User: The target is xanthine dehydrogenase subunit E: MPVTFHVNGEPVRHDGLADRRLLAILREDLALTGAKPGCEIGRCGACMVWLDGEPVNACLVMAWQLDGRRVTTIESVAADPGSAPVRDTLAACGAVQCGYCNAGLVMAMTWLHAHPTLPDRAEAAASLCGNVCRCTGYGGVSRAIETLFPASG

The starting minibinder is: PSYHMKQVDKNMKRMFEEAPEEDKDLALAFLDEMIREFKKLGDDEENREYVAIARRYINLLLRKF

The predicted pose of the binder on its target:
């Protein structure tokens, strides 16, 4: 039953319910509150983190899935120089109001930015705008996405 | 499909591929819960696509074990 994994390089042990959501573990058990609750069904992206280096919705991951794995959150990524192009572009486009939705956006965009050979990268980035950020509207986020991931041709 | 829909598919695929037999019931319960939550948002085309994804992984889990 106990699950052991890493969060931002630090070991974590979970002795609780096997189906406790990763988002709850991060926010309530570890006080890592950068990942935000939102839709809790994977449509909004506010809870985005990386699991073994790939973007996942923390609200959709259960504790039993975490054993032996590595979780990376916005607290680590925001301090990493690799996220600076994304963070700086969002700021330049006026897309950094309260930061509630921005953590998930930074996580997704930083991952995409770090994978320049990914097929359909610009299309994936363009489709991030759904219900991602209510504080700034879609204008600034859309401009930042177009700047960082211009459509080919 | 949107980035978010693709990520939901990837999450459920990961659950299906990684679930050991002892966690099959937890994985099925999660997928049932997700279907109930998607249906609460209404009966539009996007919500039906999310439900279809979840139902596909339910069927795969039932066949796996």
């Amino acid at each position: 039953m106990p699950v052991t994994f890493h969060v931002n390089g630090e070991p974590v042990r979970h002795d609780g319910l096997a189906d406790r959501r990763l988002l709850a573990i991060l926010r309530e058990d570890l006080a890592l509150t950068g990942a935000k609750p939102g839709c809790e069904i994977g449509r909004c992206g506010a809870c985005m983190v990386w699991l073994d280096g790939e973007p996942v919705n923390a609200c959709l991951v259960m504790a039993w899935q975490l054993d032996g794995r590595r979780v990376t959150t916005i607290e680590s990524v925001a301090a990493d120089p690799g996220s600076a192009p994304v963070r700086d572009t969002l700021a330049a486009c006026g897309a950094v109001q309260c930061g509630y939705c921005n953590a998930g956006l930074v996580m997704a965009m930083t991952w995409l930015h770090a994978h320049p050979t990914l097929p359909d990268r610009a299309e994936a980035a363009a489709s991030l705008c759904g219900n991602v950020c209510r504080c700034t509207g879609y204008g600034g986020v859309s401009r930042a996405i177009e700047t960082l991931f211009p459509a080919s041709g | 499909p949107s980035y978010h829909m693709k990520q939901v598919d990837k999450n459920m695929k990961r659950m299906f591929e990684e679930a050991p037999e002892e966690d099959k019931d937890l994985a099925l319960a999660f997928l049932d819960e997700m279907i109930r939550e998607f249906k609460k948002l209404g009966d539009d085309e996007e919500n039906r696509e999310y439900v279809a994804i979840a139902r596909r992984y339910i069927n795969l889990l039932l066949r796996k074990f």

All structures and binding outcomes here are computed predictions, not measurements.

Is V8->W/F38->H likely to gain or lose affinity? Binder V8, in helix 1, touches target G42; binder F38, in helix 2, touches target I41 and R43.

Advisor: A large gain is predicted, making this variant the reference. Both positions keep their loop contacts and add hydrogen bonds, W8 to the target's I41 backbone and H38 to its R43. Either substitution could be responsible.

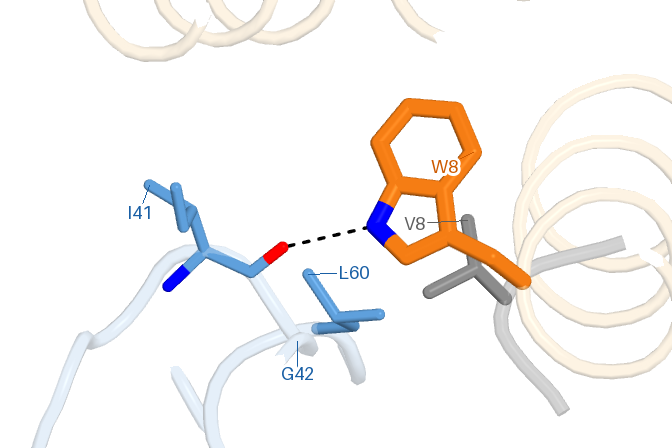
V8->W near target I41, G42 and L60, with the old side chain gray, the new one orange and target residues blue. In every panel, a dashed line is a polar contact in that particular model; some don't hold up in repeat predictions, and the text doesn't count them.

User: What would you expect Y3->D/R14->W/M15->Y to do to binding? In helix 1, Y3 touches target D120, E123, A124 and S127, R14 lies near the like-charged target R69, and M15 meets target W64 and Q65.

Advisor: It is expected to weaken binding greatly, so the reference stays. The variant cannot be placed reliably on the target, leaving no contacts to explain the loss.

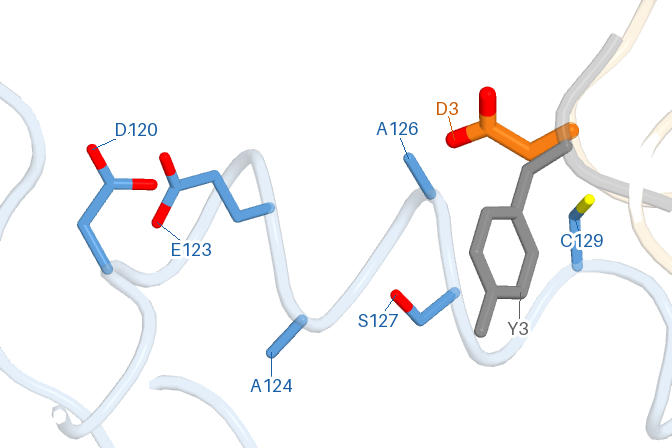
Y3->D near target D120, E123, A124 and S127.

User: Evaluate R14->E/L26->W/H38->E. Binder R14 neighbors target R69; in helix 2, L26 touches target D19 and W64, and H38 contacts target I41 and R43.

Advisor: Predicted affinity falls sharply, and the reference stands. No dependable bound structure emerges, so the cause remains open.

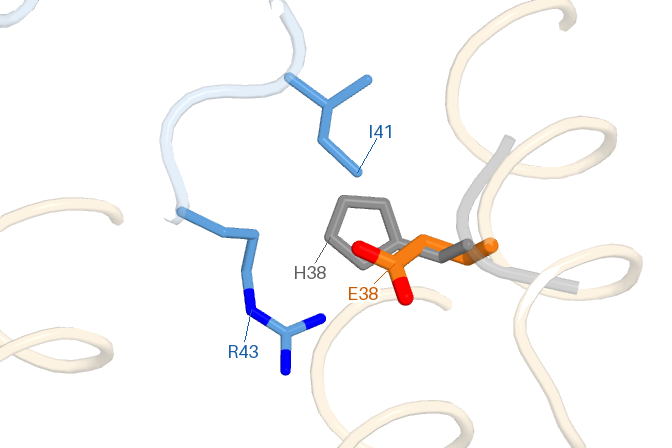
H38->E near target I41 and R43, with the variant laid onto the reference's pose.

User: Assess whether R14->E/E18->D gains or loses affinity. Binder R14 sits by target R69, while E18, also in helix 1, forms a salt bridge with that arginine and a hydrogen bond with target Q65.

Advisor: It is predicted to lose heavily and is dropped. Binder E14 now pairs with target R69, but D18 has no stable contact, and H38 loses its hydrogen bond. Aspartate may be too short to reach glutamate's partners, though its effect is not isolated.

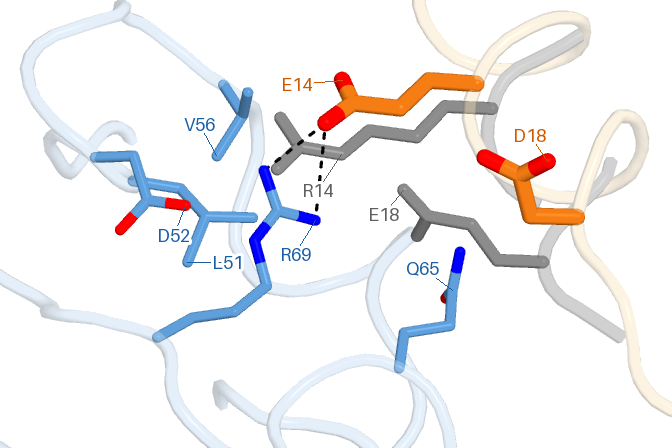
R14->E/E18->D near target V56, Q65 and R69.

User: What should E18->N/H38->F do to binding? Binder E18 bonds to target Q65 and R69; binder H38 touches target I41 and hydrogen-bonds to target R43.

Advisor: The prediction is much weaker binding, so neither substitution is kept. N18 only grazes target R69, and F38 keeps the packing without the hydrogen bond. Losing the charge and reach of binder E18 is a plausible cause.

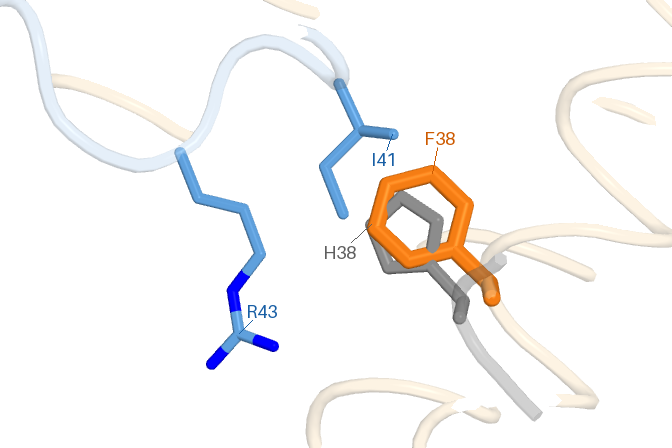
H38->F beside target I41 and R43.

User: Evaluate the effect of D23->K. Binder D23, in helix 2, rests against target W64.

Advisor: Predicted affinity increases, and this becomes the reference. K23 still touches target W64, which binder L26 and A27 leave, while binder M15 gains target M62. Lysine's longer chain and positive charge may suit the aromatic ring better than a carboxylate does.

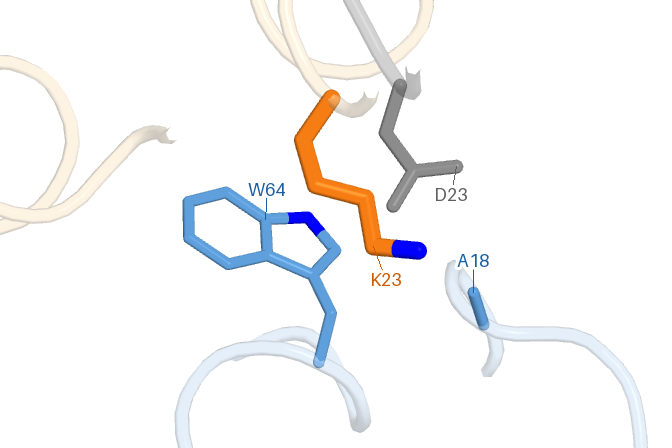
D23->K near target A18 and W64.

User: Does Y3->L/M15->Q/H38->S gain or lose affinity? Binder Y3 touches target D120, E123, A124 and S127; binder M15 meets target M62, W64 and Q65; binder H38 contacts target I41 and R43.

Advisor: A large loss is predicted, leaving the reference unchanged. L3 contacts only target S127. Q15 and S38 hydrogen-bond to the target's L60 backbone and R43 respectively, but their packing disappears, as do binder W8's contacts with target I41 and G42. The polar bonds probably cannot replace that buried surface.

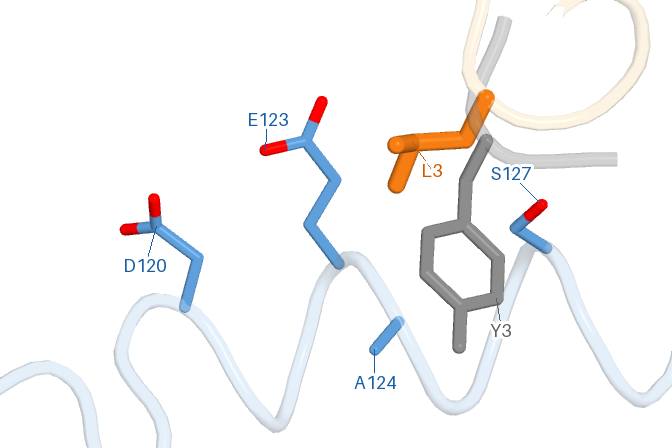
Y3->L near target D120, E123, A124 and S127.

User: How would M15->F/E18->M/F30->D change binding? Binder M15 touches target M62, W64 and Q65; binder E18 pairs with target R69; F30, in helix 2, lies against target R21, L60 and M62.

Advisor: Binding is expected to weaken greatly, so the variant is set aside. F15 keeps the same partners, and M18 touches target W64, Q65 and R69 without a salt bridge. D30 pairs with target R21 but leaves target L60. Removing binder E18 is again a suspect, though the other substitutions may contribute.

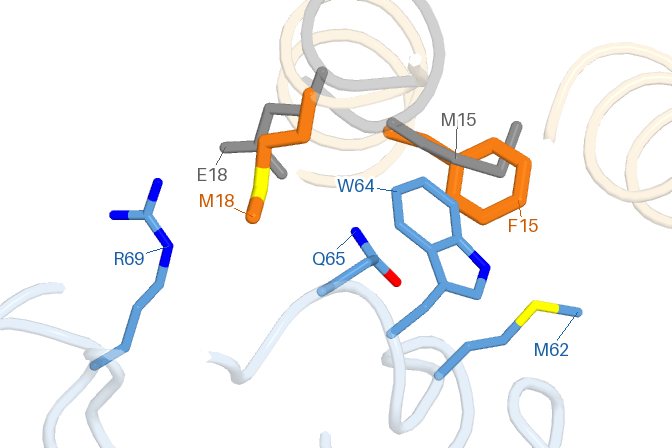
M15->F/E18->M near target M62, W64, Q65 and R69.

User: Evaluate E37->R. Binder E37, in helix 2, touches target I41.

Advisor: There is no discernible effect on predicted affinity, and the reference stays. R37 also touches target I41, suggesting that charge matters little here. Binder H38 loses its hydrogen bond to target R43, so that bond may be dispensable.

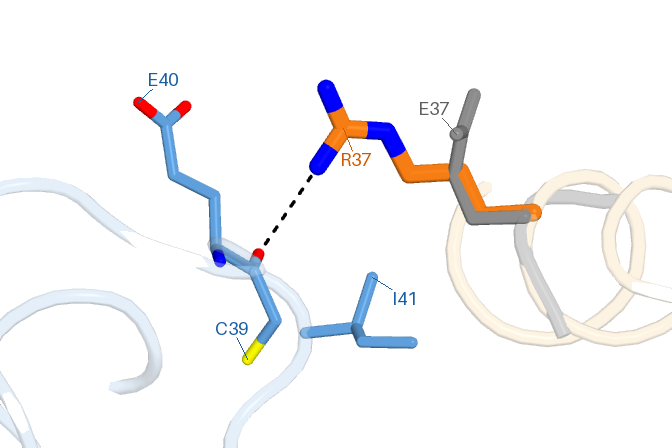
E37->R near target C39, E40 and I41.

User: Is W8->F likely to gain or lose affinity? Binder W8 touches target G42 and hydrogen-bonds to the target's I41 backbone.

Advisor: Likely neither; predicted affinity holds, and the reference keeps W8. F8 trades those contacts for target L60, while binder Y3 shifts toward target M48 and A108. The new packing may offset the lost bond.

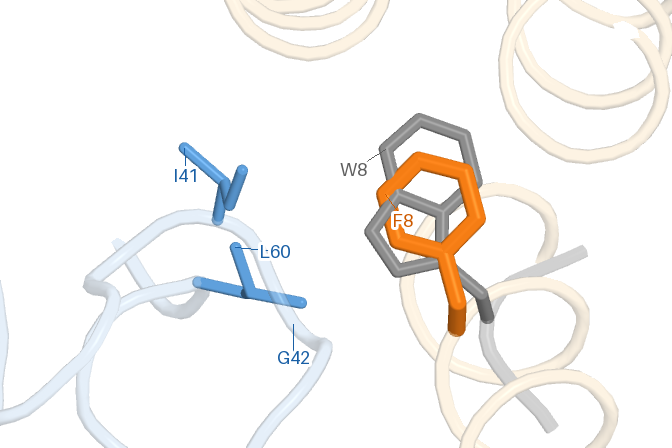
W8->F near target I41, G42 and L60.

User: What do you expect from Y3->F/K6->Y/H38->F? Binder Y3 touches target D120, E123, A124 and S127; K6, in helix 1, pairs with target E123; binder H38 contacts target I41 and R43.

Advisor: Essentially no change in predicted binding, so the reference remains. F3 settles among target M48, P55, A108, W111, L112, A124 and L128. Y6 has no lasting partner, and F38 packs without a hydrogen bond. Added hydrophobic contact may balance the lost polar interactions.

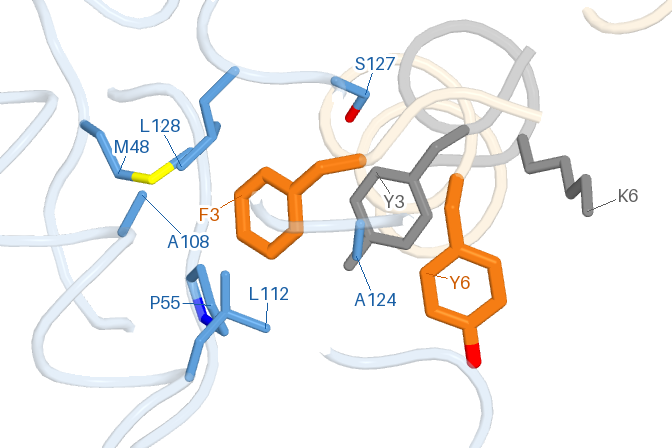
Y3->F/K6->Y with target M48, P55, A108, L112 and L128.

User: Evaluate W8->F/N11->A/F16->M, all in helix 1. W8 contacts target I41 and G42, binder N11 touches target L60, and binder F16 has no regular target partner.

Advisor: Computed affinity increases, and all three substitutions enter the reference. F8 touches target I41, A11 meets target L60, and M16 stays off the interface. Binder Y3 again shifts toward target M48 and A108. Since W8->F alone is neutral, the gain probably involves the others, perhaps through small, helix-favoring alanine fitting against leucine.

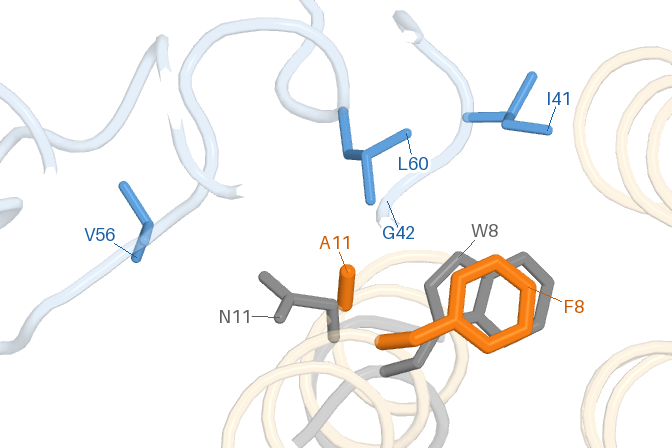
W8->F/N11->A near target I41, G42, V56 and L60.

User: Assess H4->E for a gain or loss. In helix 1, H4 touches target R43 and L128, hydrogen-bonding to the latter's backbone.

Advisor: Modelled affinity holds, and H4 stays. E4 keeps both neighbors without the hydrogen bond, which suggests the bond adds little.

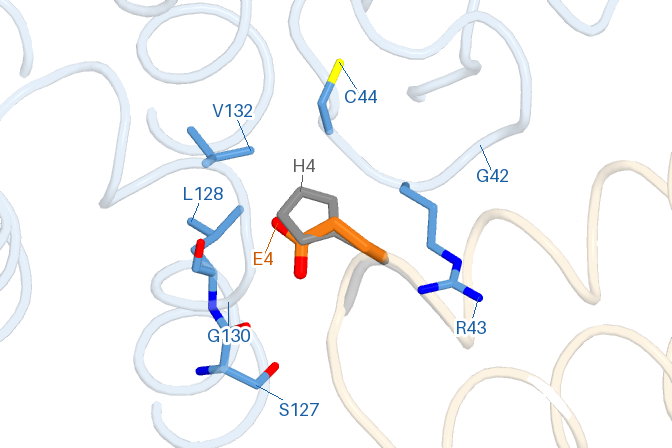
H4->E near target R43, S127 and L128.

User: What, if anything, would F30->E do to binding? Binder F30 lies against target R21, L60 and M62.

Advisor: Next to nothing is predicted, so F30 remains. E30 leaves target L60, keeps M62 and forms a salt bridge with R21, which may compensate for the missing ring.

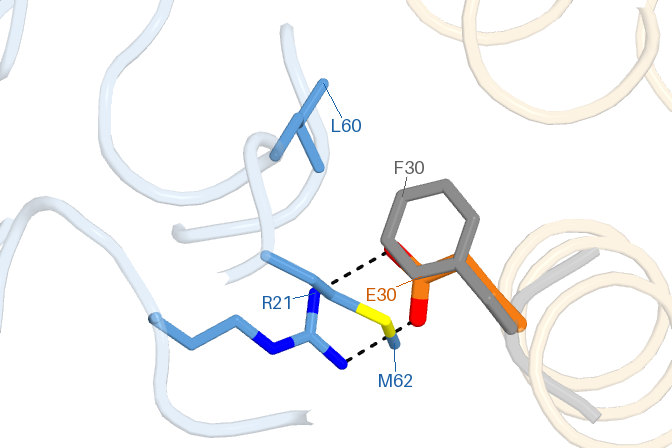
F30->E beside target R21, L60 and M62.

User: Evaluate K23->H/E37->R. These binder residues touch target W64 and I41, respectively.

Advisor: Predicted affinity is about the same, and the reference stands. Both contacts persist, and R37 adds a hydrogen bond to the target's C39 backbone. Histidine may serve as well as lysine against tryptophan.

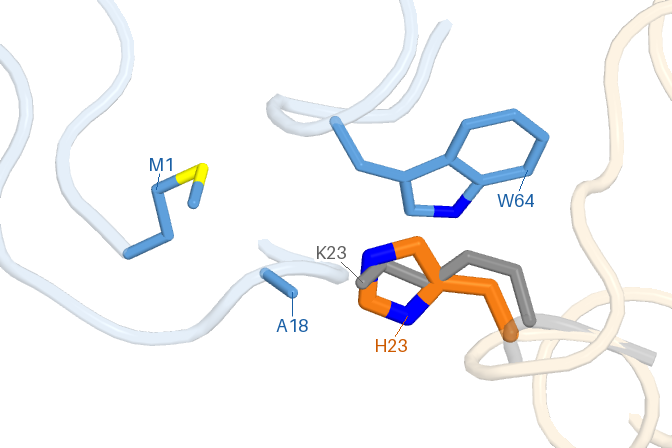
K23->H near target M1, A18 and W64.

User: Would Y3->W gain or lose affinity? Binder Y3 now touches target M48, A108, S127 and L128, with a backbone hydrogen bond to S127.

Advisor: Neither is predicted, so Y3 stays. W3 additionally reaches target P55, W111 and L112, but binder Q7 loses its hydrogen bond to the target's P55 backbone, possibly cancelling any benefit.

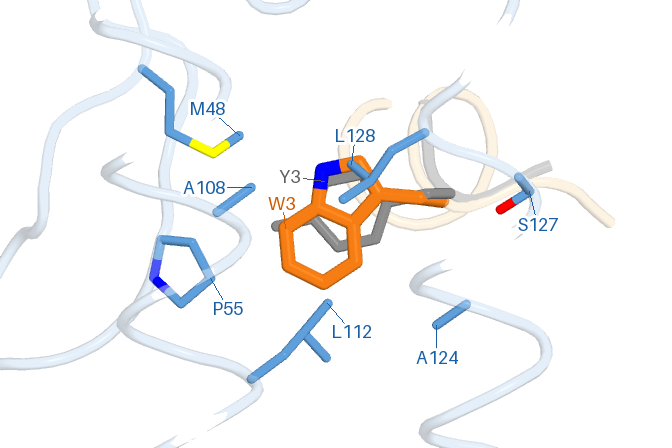
Y3->W among target M48, P55, A108, L112 and L128.

User: Which design ranks best overall, and what does this target want from a binder?

Advisor: The best design is: PSYHMKQFDKAMKRMMEEAPEEKKDLALAFLDEMIREHKKLGDDEENREYVAIARRYINLLLRKF

It carries V8->F/N11->A/F16->M/D23->K/F38->H and is predicted to bind far better than the start, with a confidently modelled interface.

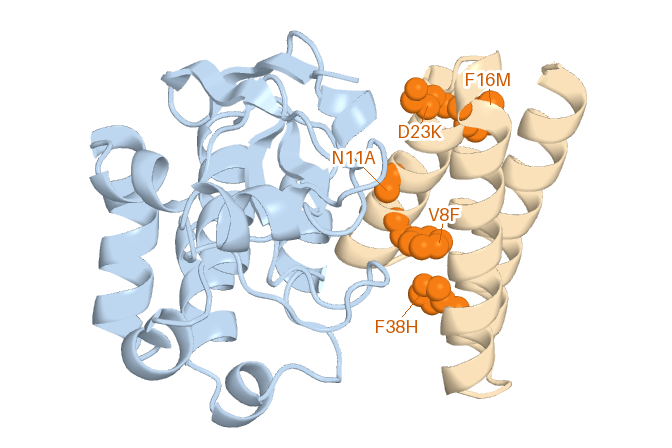
The final complex, with the target pale blue, the binder pale orange and side chains that differ from the start as orange spheres.

The predictions favor a binder that covers the target's exposed hydrophobic residues and pairs with nearby arginines. In helix 1, that means an aromatic at position 3 against target M48, A108 and L128, another at 8 near target I41, alanine at 11 against target L60, and methionine at 15 against target M62 and W64. Glutamate at 18, reaching target Q65 and R69, looks especially important, although it is never substituted alone.

In helix 2, they favor lysine, or possibly histidine, at 23 beside target W64, phenylalanine or glutamate at 30 beside target R21, and a ring at 38 against target I41 and R43. Binder positions 4 and 37 tolerate changes of charge.

The predictions argue against aspartate at 23 and, from combined substitutions only, against shortening or neutralizing E18, or giving up the packing at 3, 15 and 38. Extra contacts alone do not reliably raise predicted affinity.